Scientist: The binder covers a largely hydrophobic helical surface and neighbouring loops on a DinB-like domain-containing protein from Echinicola. The target sequence is: MQDLQAWQSAIRQNTKNFTDAFMDLEEEALFQQTTPNQWSIGEIIQHISLINKSYFPIFQEILDGQYHKPFIGKISFLTKALGNTILKSVQPDNPKKVKTVSLWDPSKTTTSLTKEQLWEDFLAQQALLIDWADLLLPALNRGQVIHSPANRLIAYPLQTALHILEKHEQRHFQQAMALRSKLVE

The starting design is a 69-residue minibinder: NLLSSKGSFSPETKKALKASLLEVLKLLGDIMSKDEIAEFVKEITKNLSKKQVKEFKEILKEVIEIYKN

Co-folded model of the target and the binder:
């Protein structure tokens, strides 16, 4: 990671952008589905938290010295190309929808959250994500490769994974802003 | 040994490539343009031997057939 502090600042800015734009919404508006079969703003925020938190066990294993990447992670030309391709796919300006998996789908993996629980969870995992980056600096410097929490057959550099998470937050902020414009009132 | 400087991919590498590329197509195959796929292939193959490029393209063709079915 050439500038870890810049990445951490981007995560803090993403956090601020979400809270500034959506924390004042009442619970009904926050969880309103304005289009059938599309997530509410609250579900978008929950989805971010599900994705970020799914990496924490992998981060813990790295920190504990117990992480063993799957065989696919040893194929460096593939992991670099996959990481770059996934990073391009999650950019905020990419109009195409990427399908999610059940692990990261708020409608399939968790019980209903209150507004307070949603924001408590979101703020806590954003703060932890920033702290994890500091602890992972040795792994980042040695070029650690990790698997996707959703699929051990997909692997990419840890540095690329952190960029994916940050851009994924920006992309979903744009999605949530578009939904806010459609809210009743 | 995952790669040889002049040889083919190992059997383990071929198996892993096939399995991983199928999962990548399930994830991204519907949203990648032809230009994006070509760039992905170019990035993969730029440091491979001629034998490995041929083997990669054969694996990718097989995986695309599986994904479509």
């Amino acid at each position: 990671m050439q500038d870890l502090q810049a990445w951490q600042s981007a995560i803090r800015q993403n956090t601020k952008n979400f809270t500034d734009a959506f924390m004042d919404l009442e619970e009904e508006a926050l969880f309103q589905q304005t289009t059938p079969n599309q997530w509410s703003i609250g579900e978008i925020i929950q989805h971010i938290s599900l994705i970020n938190k799914s990496y924490f066990p992998i981060f813990q294993e790295i920190l504990d010295g117990q992480y063993h990447k799957p065989f696919i992670g040893k194929i460096s030309f593939l992991t670099k190309a996959l990481g770059n391709t996934i990073l391009k796919s999650v950019q905020p300006d990419n109009p195409k929808k990427v399908k999610t998996v059940s692990l990261w789908d708020p409608s399939k993996t968790t019980t209903s959250l209150t507004k307070e629980q949603l924001w408590e969870d979101f703020l806590a995992q954003q703060a932890l994500l920033i702290d994890w980056a500091d602890l992972l600096l040795p792994a980042l410097n040695r070029g650690q490769v990790i698997h996707s929490p959703a699929n051990r057959l997909i692997a990419y550099p840890l540095q690329t994974a952190l960029h994916i998470l940050e851009k994924h937050e920006q992309r979903h902020f744009q999605q949530a802003m578009a939904l806010r414009s459609k809210l009743v009132e | 040994n995952l790669l040889s400087s002049k040889g083919s991919f190992s059997p383990e590498t071929k198996k892993a490539l096939k399995a991983s590329l199928l999962e990548v197509l399930k994830l991204l195959g519907d949203i990648m343009s032809k230009d994006e796929i070509a760039e992905f292939v170019k990035e993969i193959t730029k440091n491979l031997s001629k034998k490995q490029v041929k083997e990669f393209k054969e694996i990718l063709k097989e995986v695309i057939e599986i994904y479509k079915n």

Colleague: Every structure and every effect on binding here comes from computation rather than experiment.

Scientist: What's the binding outcome of E12D + I44L?

Colleague: A predicted reduction, so the starting design remains the incumbent. Position 12, in the binder's first helix, still meets target F71, and 44, in its second, still meets target F77, L78 and A81. These contacts don't explain the drop.

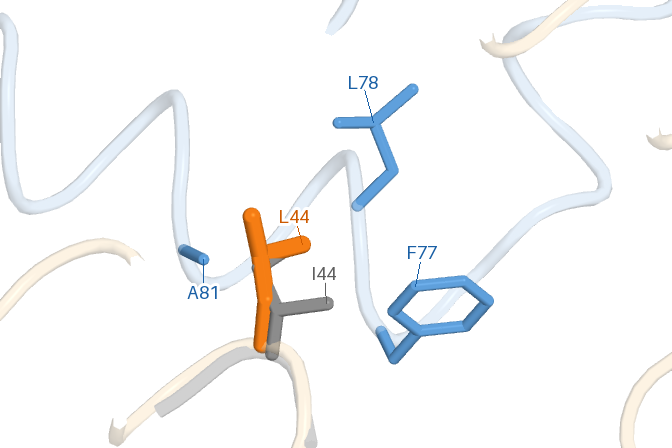
I44L, old side chain gray and new orange, with target F77, L78 and A81 in blue. Throughout, dashed lines are the polar contacts of just the one model drawn; the text goes by what most predictions agree on, which may be fewer bonds.

Scientist: Can I order A16L + L48I without losing binding?

Colleague: No, binding is expected to drop. Binder A16 rests against target F71, whereas leucine only grazes it, and binder E12 loses F71 too, suggesting little room for bulk. Loop position 48 keeps target F77.

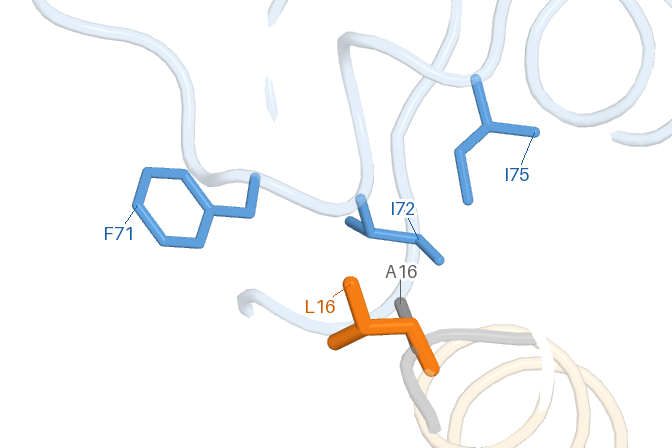
A16L with target F71, I72 and I75.

Scientist: Does A16R + E39L match, exceed or fall short of the incumbent?

Colleague: It is predicted to fall far short, with no reliable placement on the target. Arginine may crowd target F71, and leucine cannot form binder E39's salt bridge to target K88, but either could be responsible.

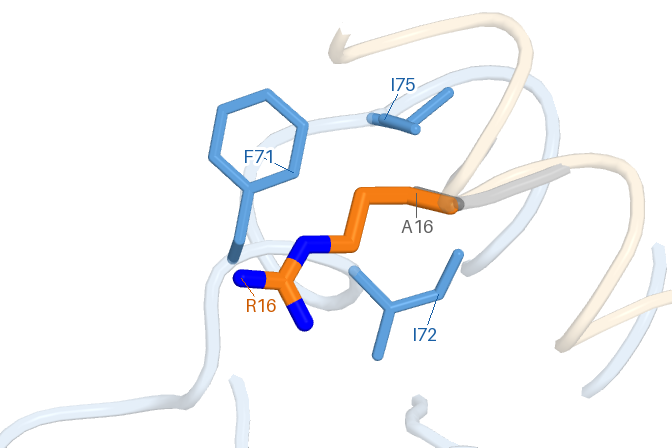
A16R, overlaid on the earlier design's pose, with target F71, I72 and I75.

Scientist: Does S20G + L27R make a better binder?

Colleague: No, a far worse one in the model. Glycine gives up serine's hydrogen bond to the target's L153 backbone and most of its contact with I72. Binder R27 gains target V98 and a hydrogen bond to the K99 backbone, but binder L17 and F40 lose target L78 and L82, respectively.

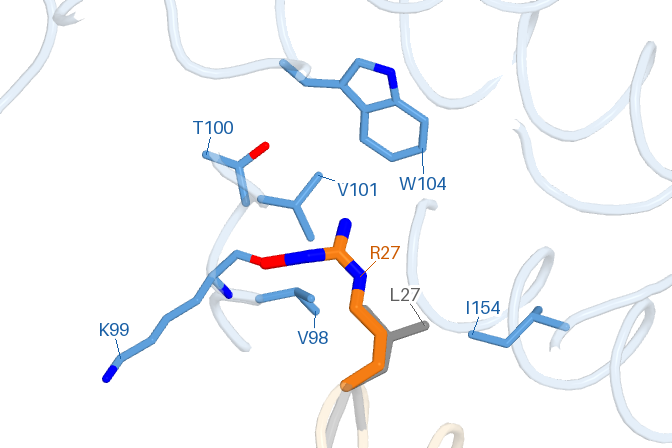
L27R with target V98, K99 and I154.

Scientist: What happens to binding with E12R + L17M?

Colleague: Predicted binding increases, and this variant becomes the incumbent. Position 12 keeps target F71, and 17 keeps target I75, F77 and L78. Binder L2 and T13 now reach target I75, and binder L21 reaches target L78. Flexible methionine may let the first helix settle, though neither substitution is tested alone.

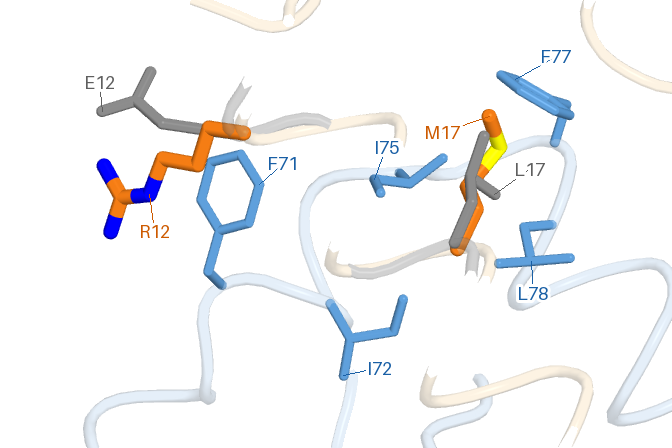
L17M and E12R with target F71, I75, F77 and L78.

Scientist: Would you say A19T + L48F binds more poorly than the incumbent?

Colleague: Yes, that is the prediction. Threonine only brushes target L153, where alanine sits snugly, and binder M17 loses target I75. Phenylalanine at 48 still meets target F77, adding no new partner.

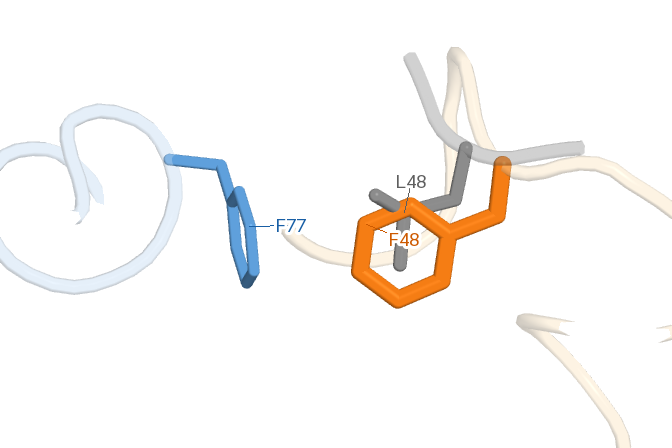
L48F with target F77.

Scientist: What's the outcome of E23R + I31L?

Colleague: A computed reduction. Arginine loses binder E23's hydrogen bond to target N151 and its contact with L153, so glutamate may suit that loop better. Binder position 31 keeps target K96, K97 and V98, including its backbone hydrogen bond to K96.

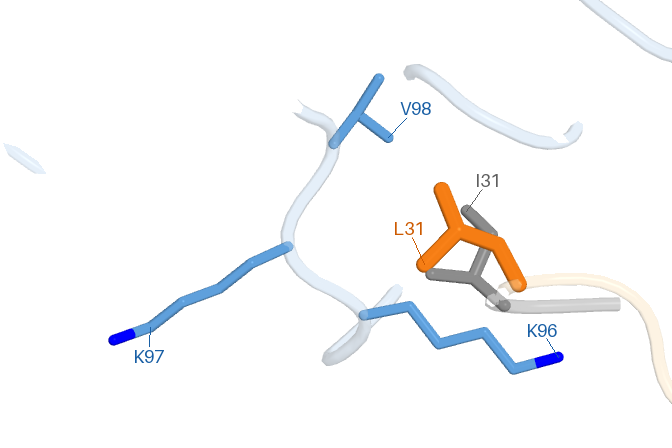
I31L with target K96, K97 and V98.

Scientist: Can I introduce L27V + E36L without sacrificing binding?

Colleague: Yes, modelled binding holds steady, though the incumbent stays. The shorter valine loses target V98, while leucine at 36, in the second helix, gains target T85 and K88. Binder L21 loses target L78, and binder I31 its hydrogen bond. Gains and losses may cancel.

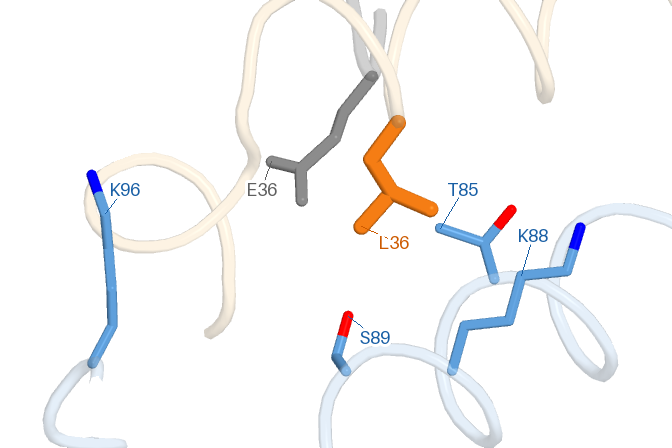
E36L with target T85, K88, S89 and K96.

Scientist: How does L28V + E36Q measure up to the incumbent?

Colleague: It falls short in the prediction. Binder L28 lies against hydrophobic target I86 and V98, whereas valine meets polar S89, plausibly a poorer match. Position 36 goes from skimming target K96 to no lasting contact, and binder I31's hydrogen bond disappears.

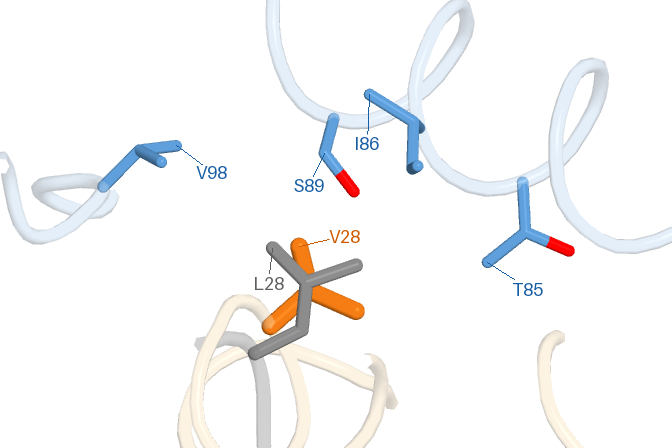
L28V with target I86, S89 and V98.

Scientist: Does L21Y + L28Y improve the binder?

Colleague: No, it is predicted to be much worse. The tyrosines keep target L78 and I86, respectively, but 28 loses target V98. Binder M17 also loses target I75, and binder I31 its hydrogen bond. Two bulky rings may displace the first helix.

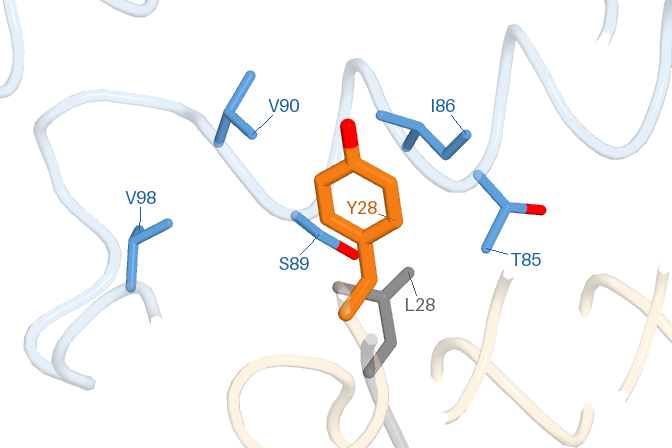
L28Y with target I86, S89 and V98.

Scientist: Suppose A19Y + M32I goes in. What happens?

Colleague: Computed binding stays put, as does the incumbent. Position 19 loosens its contact with target L153, and loop position 32 with target T85, suggesting that neither contact is decisive.

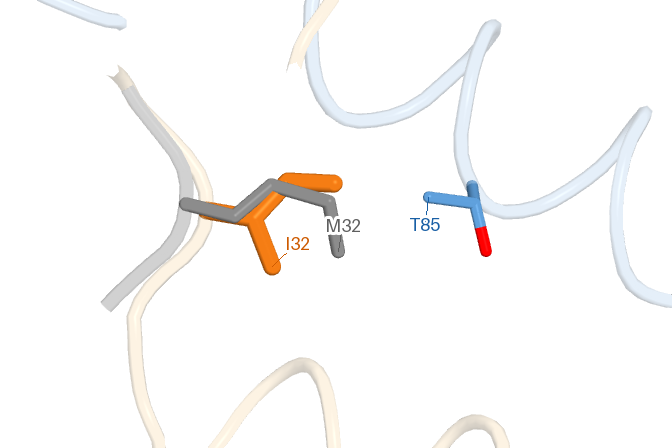
M32I with target T85.

Scientist: In your opinion, is L28R + L48R weaker than the incumbent?

Colleague: Yes, it is expected to be. Arginine at 28 trades target I86 and V98 for T85, perhaps because charge suits that greasy patch poorly. Position 48 keeps target F77. Binder L2 loses target K74, binder D30 its salt bridge to target K99, and binder I31 its hydrogen bond.

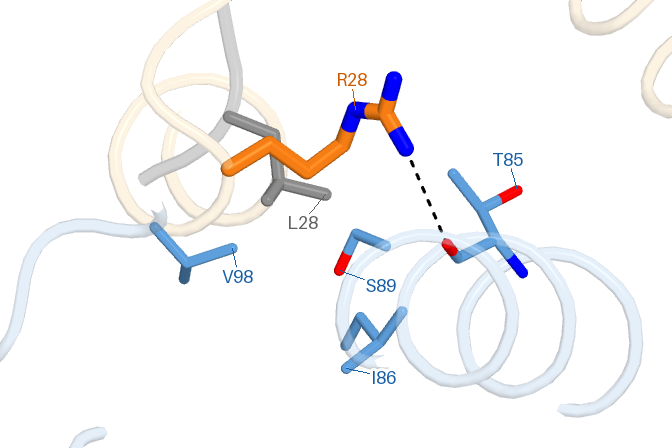
L28R with target T85, I86 and V98.

Scientist: What comes of L27M + I44V?

Colleague: A predicted improvement, making this the incumbent. Position 27 switches from target V98 to I86, which methionine's long, flexible chain may reach more easily. The smaller valine keeps target F77 and A81 but loses L78, as does binder L21. The credit belongs to the pair.

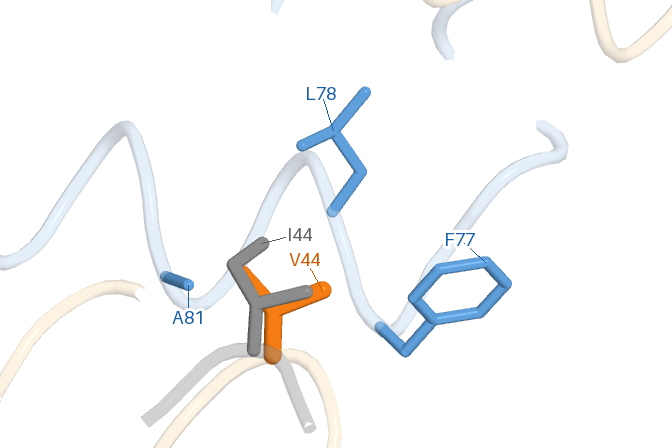
I44V with target F77, L78 and A81.

Scientist: Can I order M17F + L21I and keep the binding?

Colleague: No, modelled binding drops. Phenylalanine meets target I75, F77 and L78 just as methionine does, and position 21 hardly reaches target L78 either way. The contacts leave this unexplained.

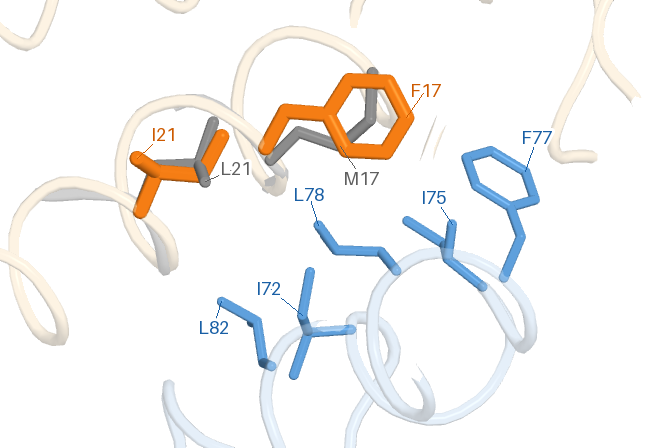
M17F and L21I with target I75, F77, L78 and L82.

Scientist: Does R12K + I31T retain, exceed or trail the incumbent's binding?

Colleague: It is predicted to retain it, and the incumbent stands. Lysine keeps the positive charge and the contact with target F71. Threonine keeps the hydrogen bond to target K96, which uses the binder's backbone and so need not depend on isoleucine.

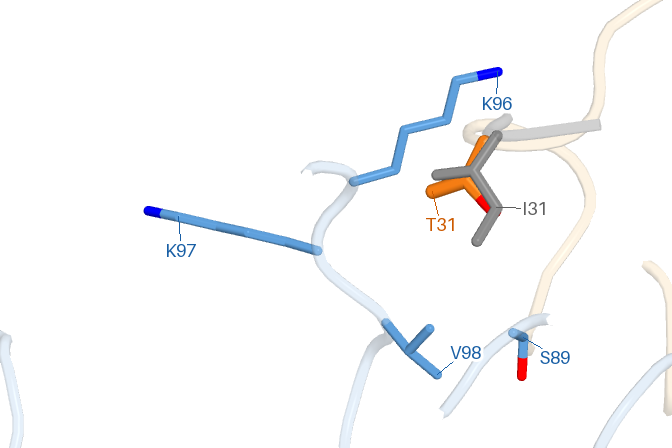
I31T with target K96, K97 and V98.

Scientist: Does N1S + E43M give a better binder?

Colleague: No, it is about the same in the model, so neither substitution carries forward. Position 1 has no persistent target contact either way. In the second helix, methionine at 43 still touches target N84 but loses glutamate's hydrogen bond to it and the contact with A81.

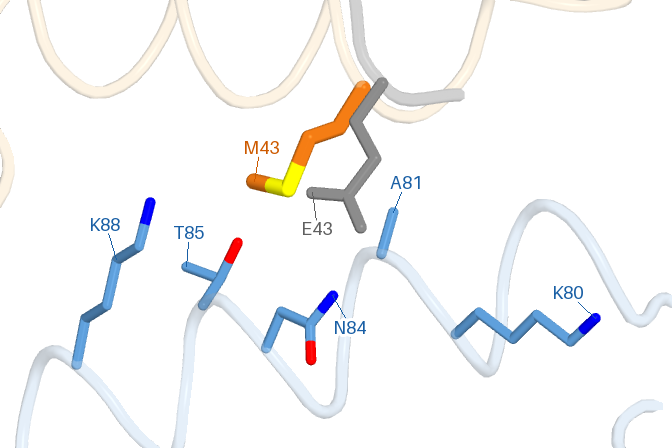
E43M with target A81 and N84.

Scientist: Which design is best overall?

Colleague: The one carrying E12R + L17M + L27M + I44V, predicted to bind better than the start, with a confidently modelled interface: NLLSSKGSFSPRTKKAMKASLLEVLKMLGDIMSKDEIAEFVKEVTKNLSKKQVKEFKEILKEVIEIYKN

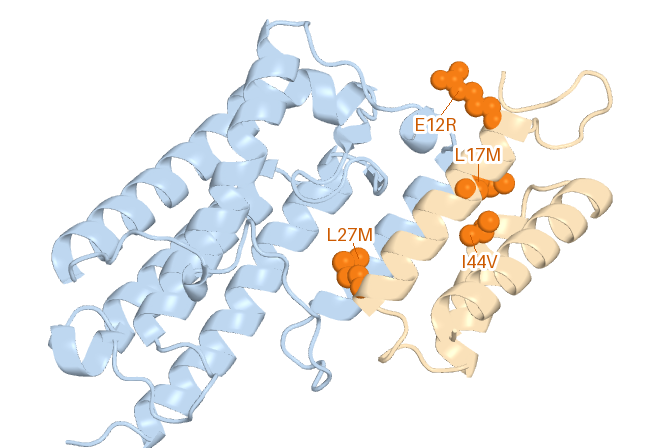
The final complex, target pale blue and binder pale orange, with side chains that differ from the start as orange spheres.

Scientist: What does this target want from a binder?

Colleague: The predictions favor hydrophobic side chains along its helical surface: binder M17 against target I75, F77 and L78, binder V44 and L48 against target F77, and binder M27 and L28 against target I86. They also favor a small alanine at 16 beside target F71, and hydrogen bonds from binder S20 and E23 to the target's L153 backbone and N151.

Lysine at 12, threonine at 31 and methionine at 43 appear tolerated. The predictions argue against bulk at 16, glycine at 20, arginine at 23, and valine, tyrosine or arginine at 28. Since the substitutions come in pairs, each single-position preference is an inference.